# A nanobody against L-rhamnose mutarotase

A tryptophan in a loop marks this largely helical site on L-rhamnose mutarotase from Planctomycetota. Its broad indole ring shares the surface with a leucine, a histidine and several charged side chains.

Target sequence: MVPATSRRSRSYAASSEPRVKTFAQTLDLVDDPDRIAEYERHHASVWPEVLRGLRSIGIRSMRIWRTGPRLFMVFEADDDFDPARDYQAYTDDPRCRAWDDLMRPYQRRIPTADPDDGGWWTTMDLVFDQNAAAETTTEMRTDD

Starting nanobody: EVQLVESGGGLVQAGGSLRLSCVASGITLSDNINAWYRQPPGNERDWVATIYEGSKIYADSVKGRFTVSRDNAKNTLYLQMNSLEPEDTATYYCWDFEANIWGQGTLVTVSS

Backbone model:
């Protein structure tokens, strides 16, 4: 379940302190109702070792949503989180690796995924941040 | 001493079958989670199958050809391998989640 990110991953800082980075990623499931139901049953009872493994590499929160076979994941990580470095550390634990292996038969890369990217999850670009837009407007006004 | 010991490997022609066994001593095999992995010559260890709370989950490359099972009375995990292909050539390892241990492996060679 640890997100695999492209070499062009982008994260977004939250406004609260201490600062965290936010990642948004997407992935498809095999479009089969029974396989989708199994995927969700596994995630209703995620192994405590996987939860600890995610936290140990600096992931503070993770949520996954589904519509049909399409998944959307948002996670928050420490400011110094580095997907390439930290994912390797996560998979060094055989129990965390076993969870990732168990999930793979349910998963499919999205149709627009970069074929040169080695990861399963596709990183999404931020297109709008309400608070960043509001801050820019305020700064323009104070120039007066 | 806690051990997992794999056996049943050998040389087999493509299309053939083998049954691997993994006997545990010093521990009881996990009620929840046991797995088979394989390491092809010169390659990294690759996942094959997991038995998890009555579910049996397989890598796409072996689904329909391999069957994992567990006999709790004999403290033994099995892998039935049918329709073997040369790409199945590897050292096969069993793994126990609770003890987080591996066996020493059993070599399967599939000739074309």
């Amino acid at each position: 379940m640890v997100p695999a990110t492209s070499r062009r991953s982008r994260s977004y800082a939250a406004s609260s302190e201490p600062r965290v980075k936010t990642f948004a990623q997407t992935l498809d499931l095999v479009d089969d109702p029974d396989r989708i139901a199994e995927y969700e049953r596994h995630h209703a009872s995620v192994w405590p070792e996987v939860l600890r493994g995610l936290r140990s590499i600096g992931i503070r929160s993770m949520r996954i949503w589904r519509t049909g076979p399409r998944l959307f994941m948002v996670f928050e990580a420490d400011d110094d989180f580095d997907p390439a470095r930290d994912y390797q550390a996560y998979t060094d634990d055989p129990r965390c690796r076993a969870w990732d292996d168990l999930m793979r038969p349910y998963q499919r890369r999205i149709p627009t995924a970069d074929p040169d990217d080695g990861g399963w999850w596709t990183t999404m670009d931020l297109v709008f941040d309400q608070n960043a837009a509001a801050e820019t407007t305020t700064e323009m006004r104070t120039d007066d | 001493e806690v051990q997992l010991v794999e056996s049943g490997g050998g040389l087999v022609q493509a299309g053939g079958s083998l049954r691997l066994s993994c006997v545990a001593s010093g521990i009881t095999l996990s009620d929840n989670i046991n797995a088979w992995y394989r390491q092809p010559p010169g390659n990294e260890r690759d996942w094959v199958a997991t038995i998890y709370e009555g579910s049996k989950i397989y890598a796409d490359s072996v689904k329909g050809r391999f069957t994992v099972s567990r006999d709790n009375a004999k403290n033994t995990l099995y892998l039935q391998m049918n329709s073997l292909e040369p790409e199945d050539t590897a050292t096969y390892y069993c793994w126990d989640f609770e003890a987080n241990i591996w066996g020493q492996g059993t070599l399967v060679t599939v000739s074309s």

Residues are numbered sequentially along each chain, not by an antibody scheme. All structures and changes in binding described here come from computation, not measurement.

At the start, binder I33, Y52 and F97 gather around target W47. The binder's own W47, a framework residue, lies against target D101, L102 and P105. Each mutant is made from, and compared with, the best design so far, called the template.

## 1. Position 97

For F to I at position 97, the predicted binding outlook is positive. In CDR3, the phenylalanine rests against target W47, E49 and R95, and isoleucine keeps all these partners. Backbone hydrogen bonds from binder positions 97 and 98 to target R95 disappear, so the contacts do not readily explain the gain. I97 enters the template.

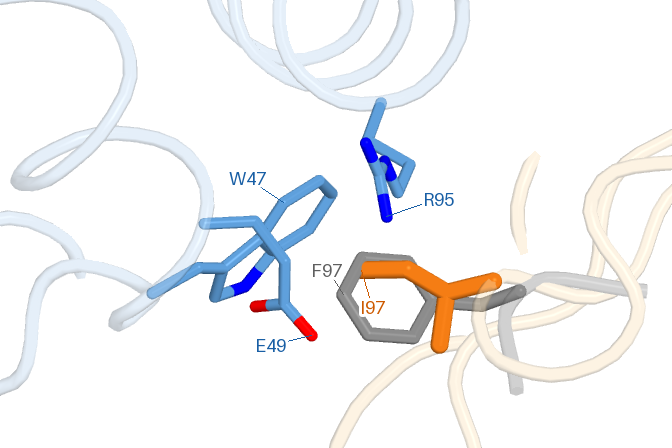
F to I at position 97, with the old side chain gray, the new one orange, and target W47, E49 and R95 blue. The close-ups each come from a single predicted structure, whose polar contacts are dashed; only those that persist from model to model count as bonds in the text.

## 2. Positions 57 and 98

I to A at position 57 with E to L at position 98: a worse binder, by prediction. In CDR2, residue 57 keeps target L102 but loses P105, while residue 98 in CDR3, previously without a steady partner, grazes target E49. Binder T50 leaves target L102, and binder Y52 moves its hydrogen bond from target W47 to H42. This mutant cannot apportion the blame, and neither mutation is kept.

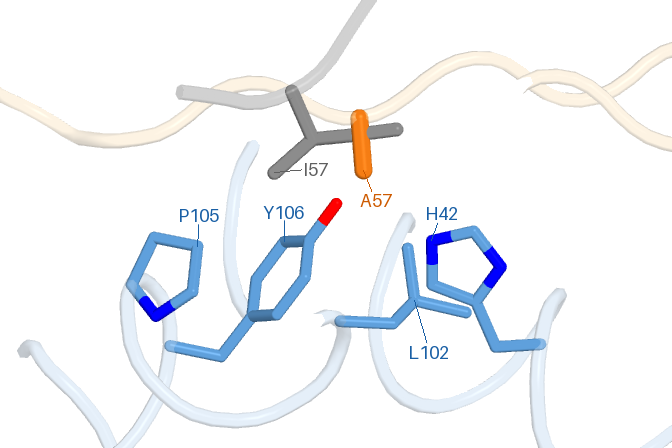
I to A at position 57, with target H42, L102, P105 and Y106.

## 3. Positions 52 and 54

The mutant with Y to N at position 52 and G to D at position 54 is predicted to lose much of its affinity. Both sit in CDR2, where Y52 contacts target H42, W47 and L102 and hydrogen-bonds to that tryptophan, while G54 has no lasting contact. The mutant cannot be placed reliably on the target, and the template stands.

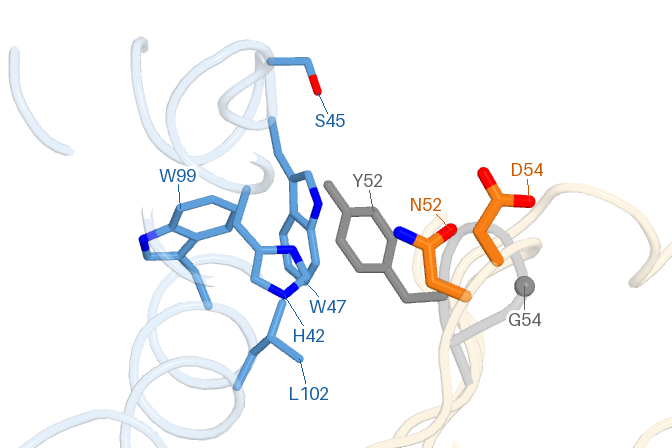
Y to N at position 52 and G to D at position 54, overlaid on the template's pose, with target H42, S45, W47, W99 and L102.

## 4. Position 50

Versus the template, T to G at position 50 is expected to bind far worse. This CDR2 threonine leans on target L102, and with glycine no dependable complex emerges. Removing the side chain probably leaves a gap and may also loosen the backbone. T50 stays.

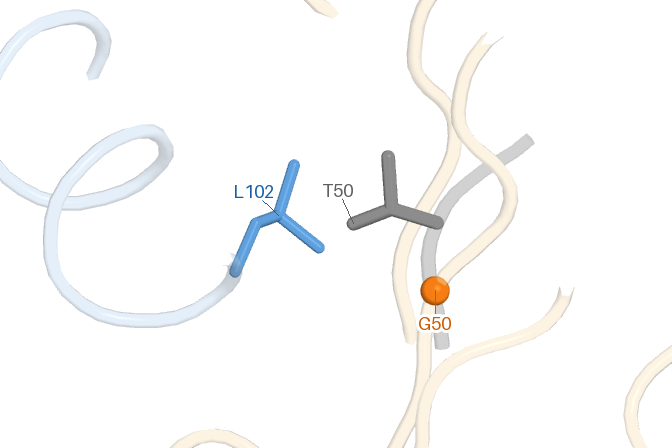
T to G at position 50, with target L102.

## 5. Position 52

Y to N at position 52 appears, in the model, to impair binding severely. No clear binding mode remains, so this mutation is damaging even without the aspartate of mutant 3. Asparagine can form hydrogen bonds, but is presumably too short and polar to replace a ring spanning target H42, W47 and L102. Y52 is retained.

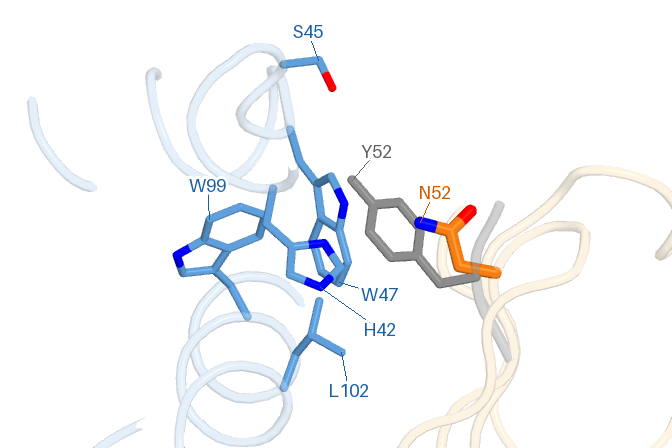
Y to N at position 52, overlaid on the template's pose, with target H42, S45, W47, W99 and L102.

## 6. Position 33

For I to P at position 33, the computed outlook is strongly negative. The CDR1 isoleucine touches target W47, whereas the mutant has no trustworthy placement. Proline restricts the backbone and lacks an amide hydrogen, which may be costly in this particular template. It is not adopted.

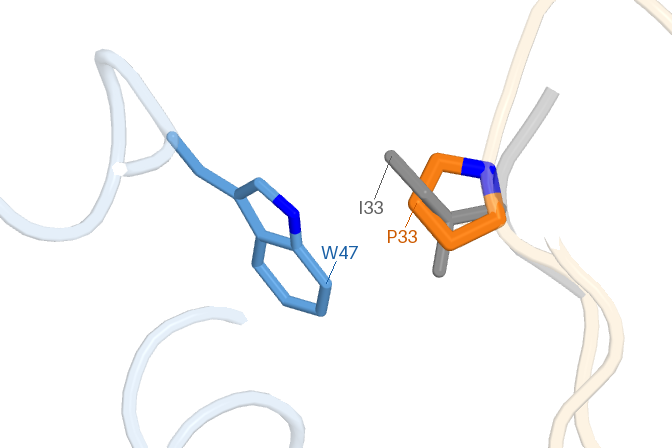
I to P at position 33, overlaid on the template's pose, with target W47.

## 7. Position 100

N to D at position 100: a far worse binder in the prediction. The CDR3 asparagine lies against target P94 and R95, and the aspartate mutant finds no convincing fit. The two side chains are similar in shape, so the added charge or lost amide is the likely cause, despite the nearby arginine. N100 stays.

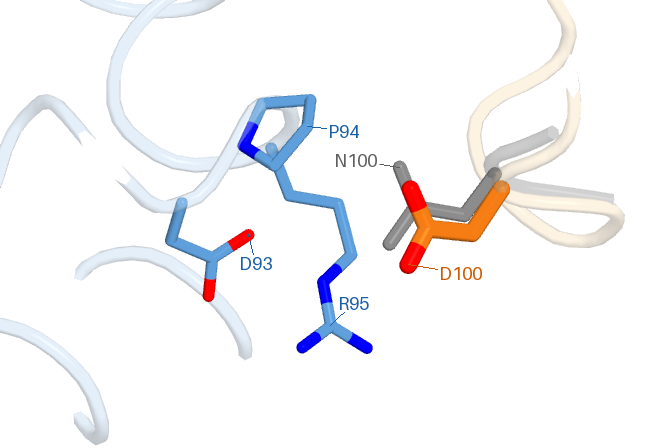
N to D at position 100, overlaid on the template's pose, with target D93, P94 and R95.

## 8. Position 56

The mutant with K to T at position 56 keeps about the same predicted affinity. Neither side chain at this CDR2 position makes steady contact with the target, which plausibly explains the indifference. The template retains K56.

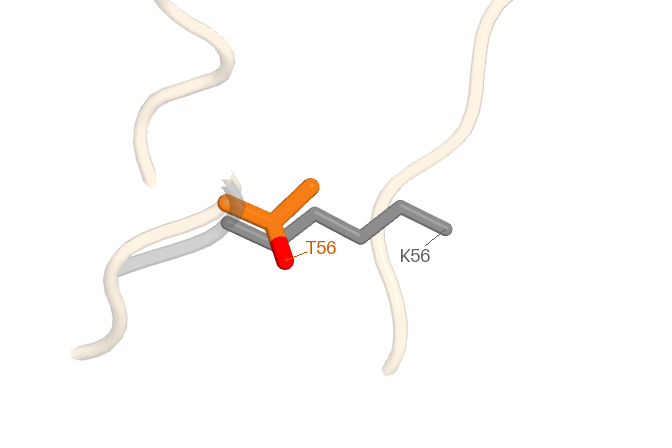
K to T at position 56, with no target residue near enough to draw.

## 9. Positions 33 and 53

Versus the template, I to P at position 33 with E to R at position 53 is modelled to bind far worse. I33 contacts target W47, E53 in CDR2 has no regular partner, and the mutant's placement is uncertain. Proline alone fares similarly in mutant 6, so the charge reversal offers no evident rescue. Both mutations are set aside.

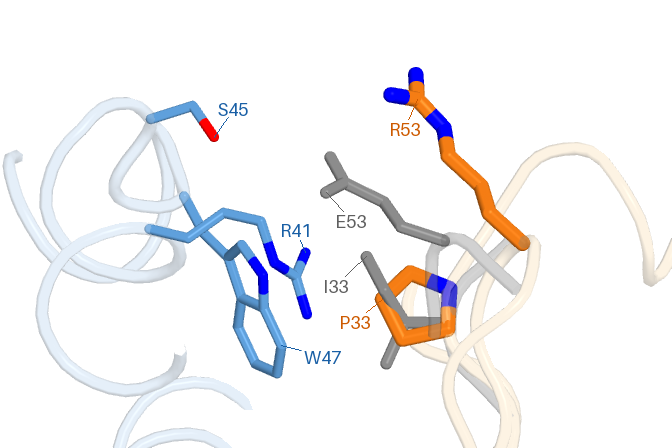
I to P at position 33 and E to R at position 53, overlaid on the template's pose, with target R41, S45 and W47.

## 10. Positions 33 and 55

I to P at position 33 with S to L at position 55 appears to improve predicted binding. P33 preserves the contact with target W47. In CDR2, residue 55 trades a hydrogen bond to target R41 for packing against target E38. Binder I57 also reaches target Y106, while binder W95 leaves target P94.

Only the leucine separates this design from mutant 6, so it accounts for the reversal, perhaps by steadying CDR2 against the helix. Whether proline itself helps is unknown. Both mutations enter the template.

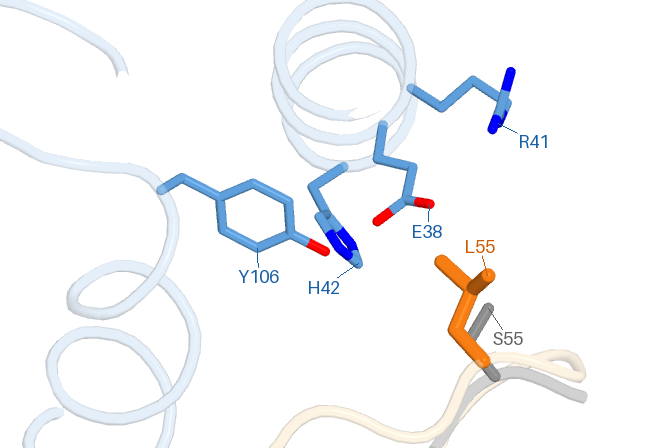
S to L at position 55, with target E38, R41, H42 and Y106.

## 11. Positions 52 and 100

For Y to S at position 52 with N to W at position 100, the predicted outlook is strongly negative. The mutations remove the ring beside target H42, W47 and L102 and add bulk where asparagine meets target P94 and R95. No reliable complex results. Both positions are sensitive in earlier mutants, so either could be responsible. The template is unchanged.

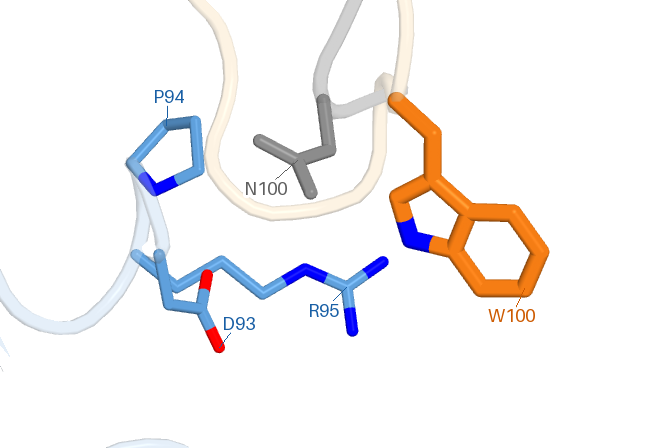
N to W at position 100, overlaid on the template's pose, with target D93, P94 and R95.

## 12. Position 98

E to L at position 98: a much worse binder, as computed. Glutamate has no steady contact, whereas leucine settles against target R95 and A98, with a backbone hydrogen bond to target R97. The nanobody shifts, however, gaining contacts with target R35 and L102 while binder Y37 loses target D101 and binder R45 loses its backbone hydrogen bond to target R97. The new packing seems a poor exchange for these framework contacts. E98 stays.

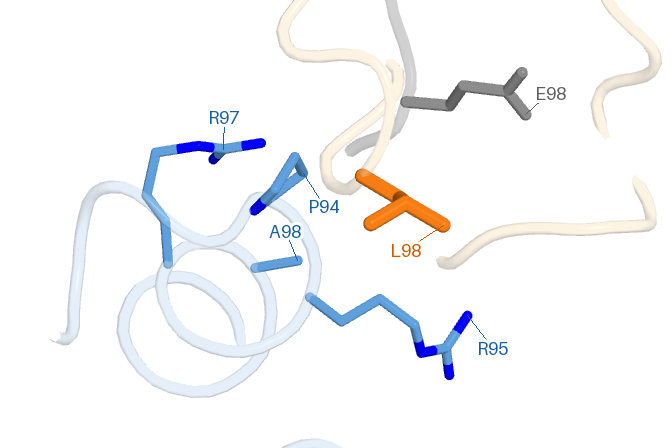
E to L at position 98, with the old binder overlaid on the new pose beside target P94, R95, R97 and A98.

## 13. Position 57

The mutant with I to A at position 57 gains predicted affinity. Isoleucine presses against target L102, P105 and Y106, which alanine only brushes. Binder L55 now reaches target H42, although binder Y52 loses its hydrogen bond to target W47 and binder N100 leaves target P94. The smaller residue may let CDR2 settle around L55, which mutant 2 lacks; that earlier loss may also stem from its L98. A57 enters the template.

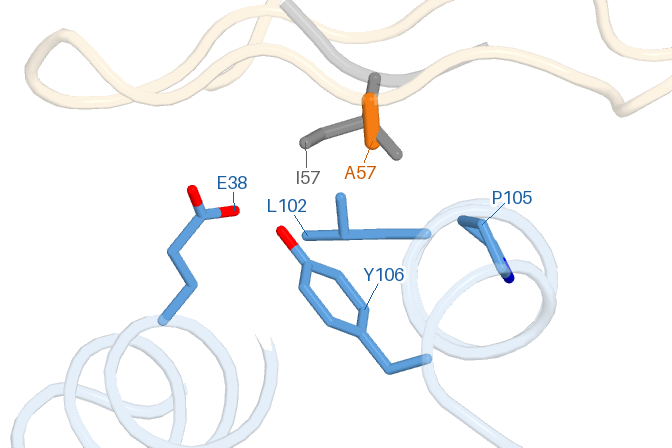
I to A at position 57, with target E38, L102, P105 and Y106.

## 14. Positions 55 and 97

Versus the template, L to F at position 55 with I to P at position 97 is predicted to bind far worse. L55 fits against target E38, R41 and H42, and I97 against target W47, E49 and R95, but the mutant cannot be positioned with confidence. The ring may crowd the helix, or proline may distort CDR3. Neither is kept.

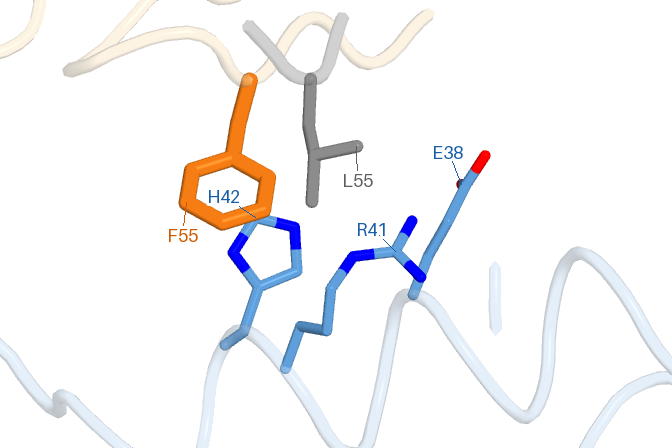
L to F at position 55, with target E38, R41 and H42.

## 15. Position 33

P to F at position 33 appears to impair modelled binding greatly. Phenylalanine keeps target W47 and adds target A98, while binder Y52 regains its hydrogen bond and binder W95 returns to target P94. Yet binder E53 loses a backbone hydrogen bond to target R41, and binder L55 leaves target E38. The larger residue may lever CDR2 away from that helix. P33 stays.

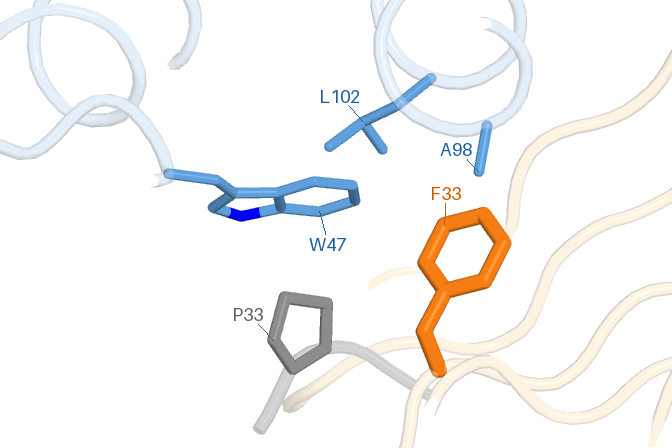
P to F at position 33, with target W47, A98 and L102.

## 16. Positions 33 and 50

For P to V at position 33 with T to Y at position 50, the computed outlook is strongly negative. Valine still touches target W47. Tyrosine extends beyond target L102 to W47, A98 and D101, hydrogen-bonding to that alanine's backbone. Binder Y52 gains target S45, and binder D60 forms a salt bridge with target R35. As in mutant 15, however, the CDR2 links to target R41 and E38 break, which may outweigh these additions. Neither mutation is tested alone, and neither is kept.

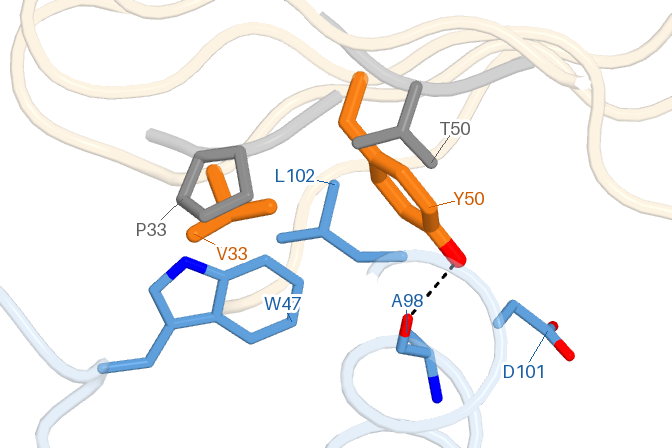
P to V at position 33 and T to Y at position 50, with target W47, A98, D101 and L102.

## 17. Positions 33 and 55

P to W at position 33 with L to F at position 55: a far worse binder, by prediction. Large rings replace the proline beside target W47 and the leucine beside target E38, R41 and H42, and no credible complex emerges. Crowding at either position is plausible. The template stands.

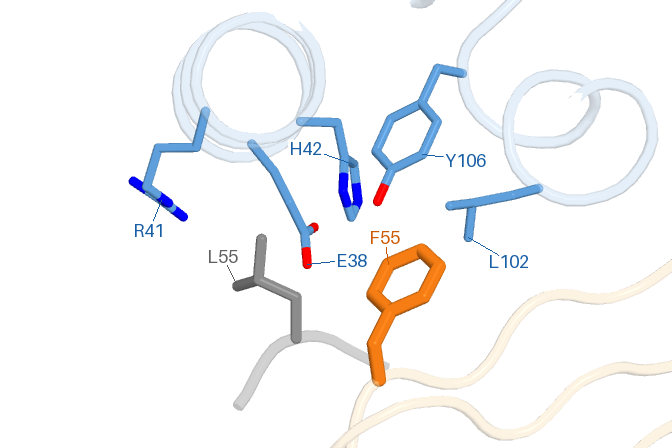
L to F at position 55, with target E38, R41, H42, L102 and Y106.

## The best design and what the target wants

Mutant 13 is the best overall, combining I to P at position 33, S to L at position 55, I to A at position 57 and F to I at position 97. It is predicted to bind far better than the start, with a confidently modelled interface.

Final sequence: EVQLVESGGGLVQAGGSLRLSCVASGITLSDNPNAWYRQPPGNERDWVATIYEGLKAYADSVKGRFTVSRDNAKNTLYLQMNSLEPEDTATYYCWDIEANIWGQGTLVTVSS

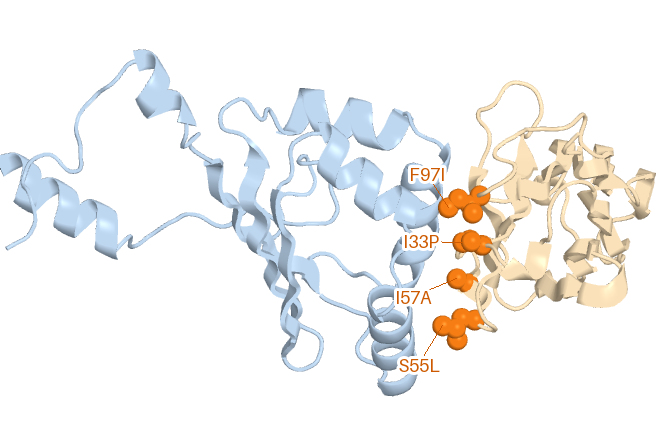
The final complex, with the target pale blue, the binder pale orange and side chains that differ from the start as orange spheres.

The predictions favor surrounding target W47 with tyrosine at binder position 52, isoleucine at 97 and a compact residue at 33, where proline succeeds only alongside L55. That leucine lies against target E38, R41 and H42, and in its presence alanine is preferred to isoleucine at 57. Binder T50 and W47 cover target L102, binder Y37 hydrogen-bonds to target D101, and binder W95 and a neutral N100 meet target R95.

They disfavor, in the binder, a large ring at 33, glycine at 50, a short polar residue at 52, leucine at 98 and aspartate at 100. Phenylalanine at 55 and tyrosine at 50 are suspect, though seen only in double mutants. Added contacts bring no predicted benefit here when they cost the hold on target E38 and R41 or on target D101.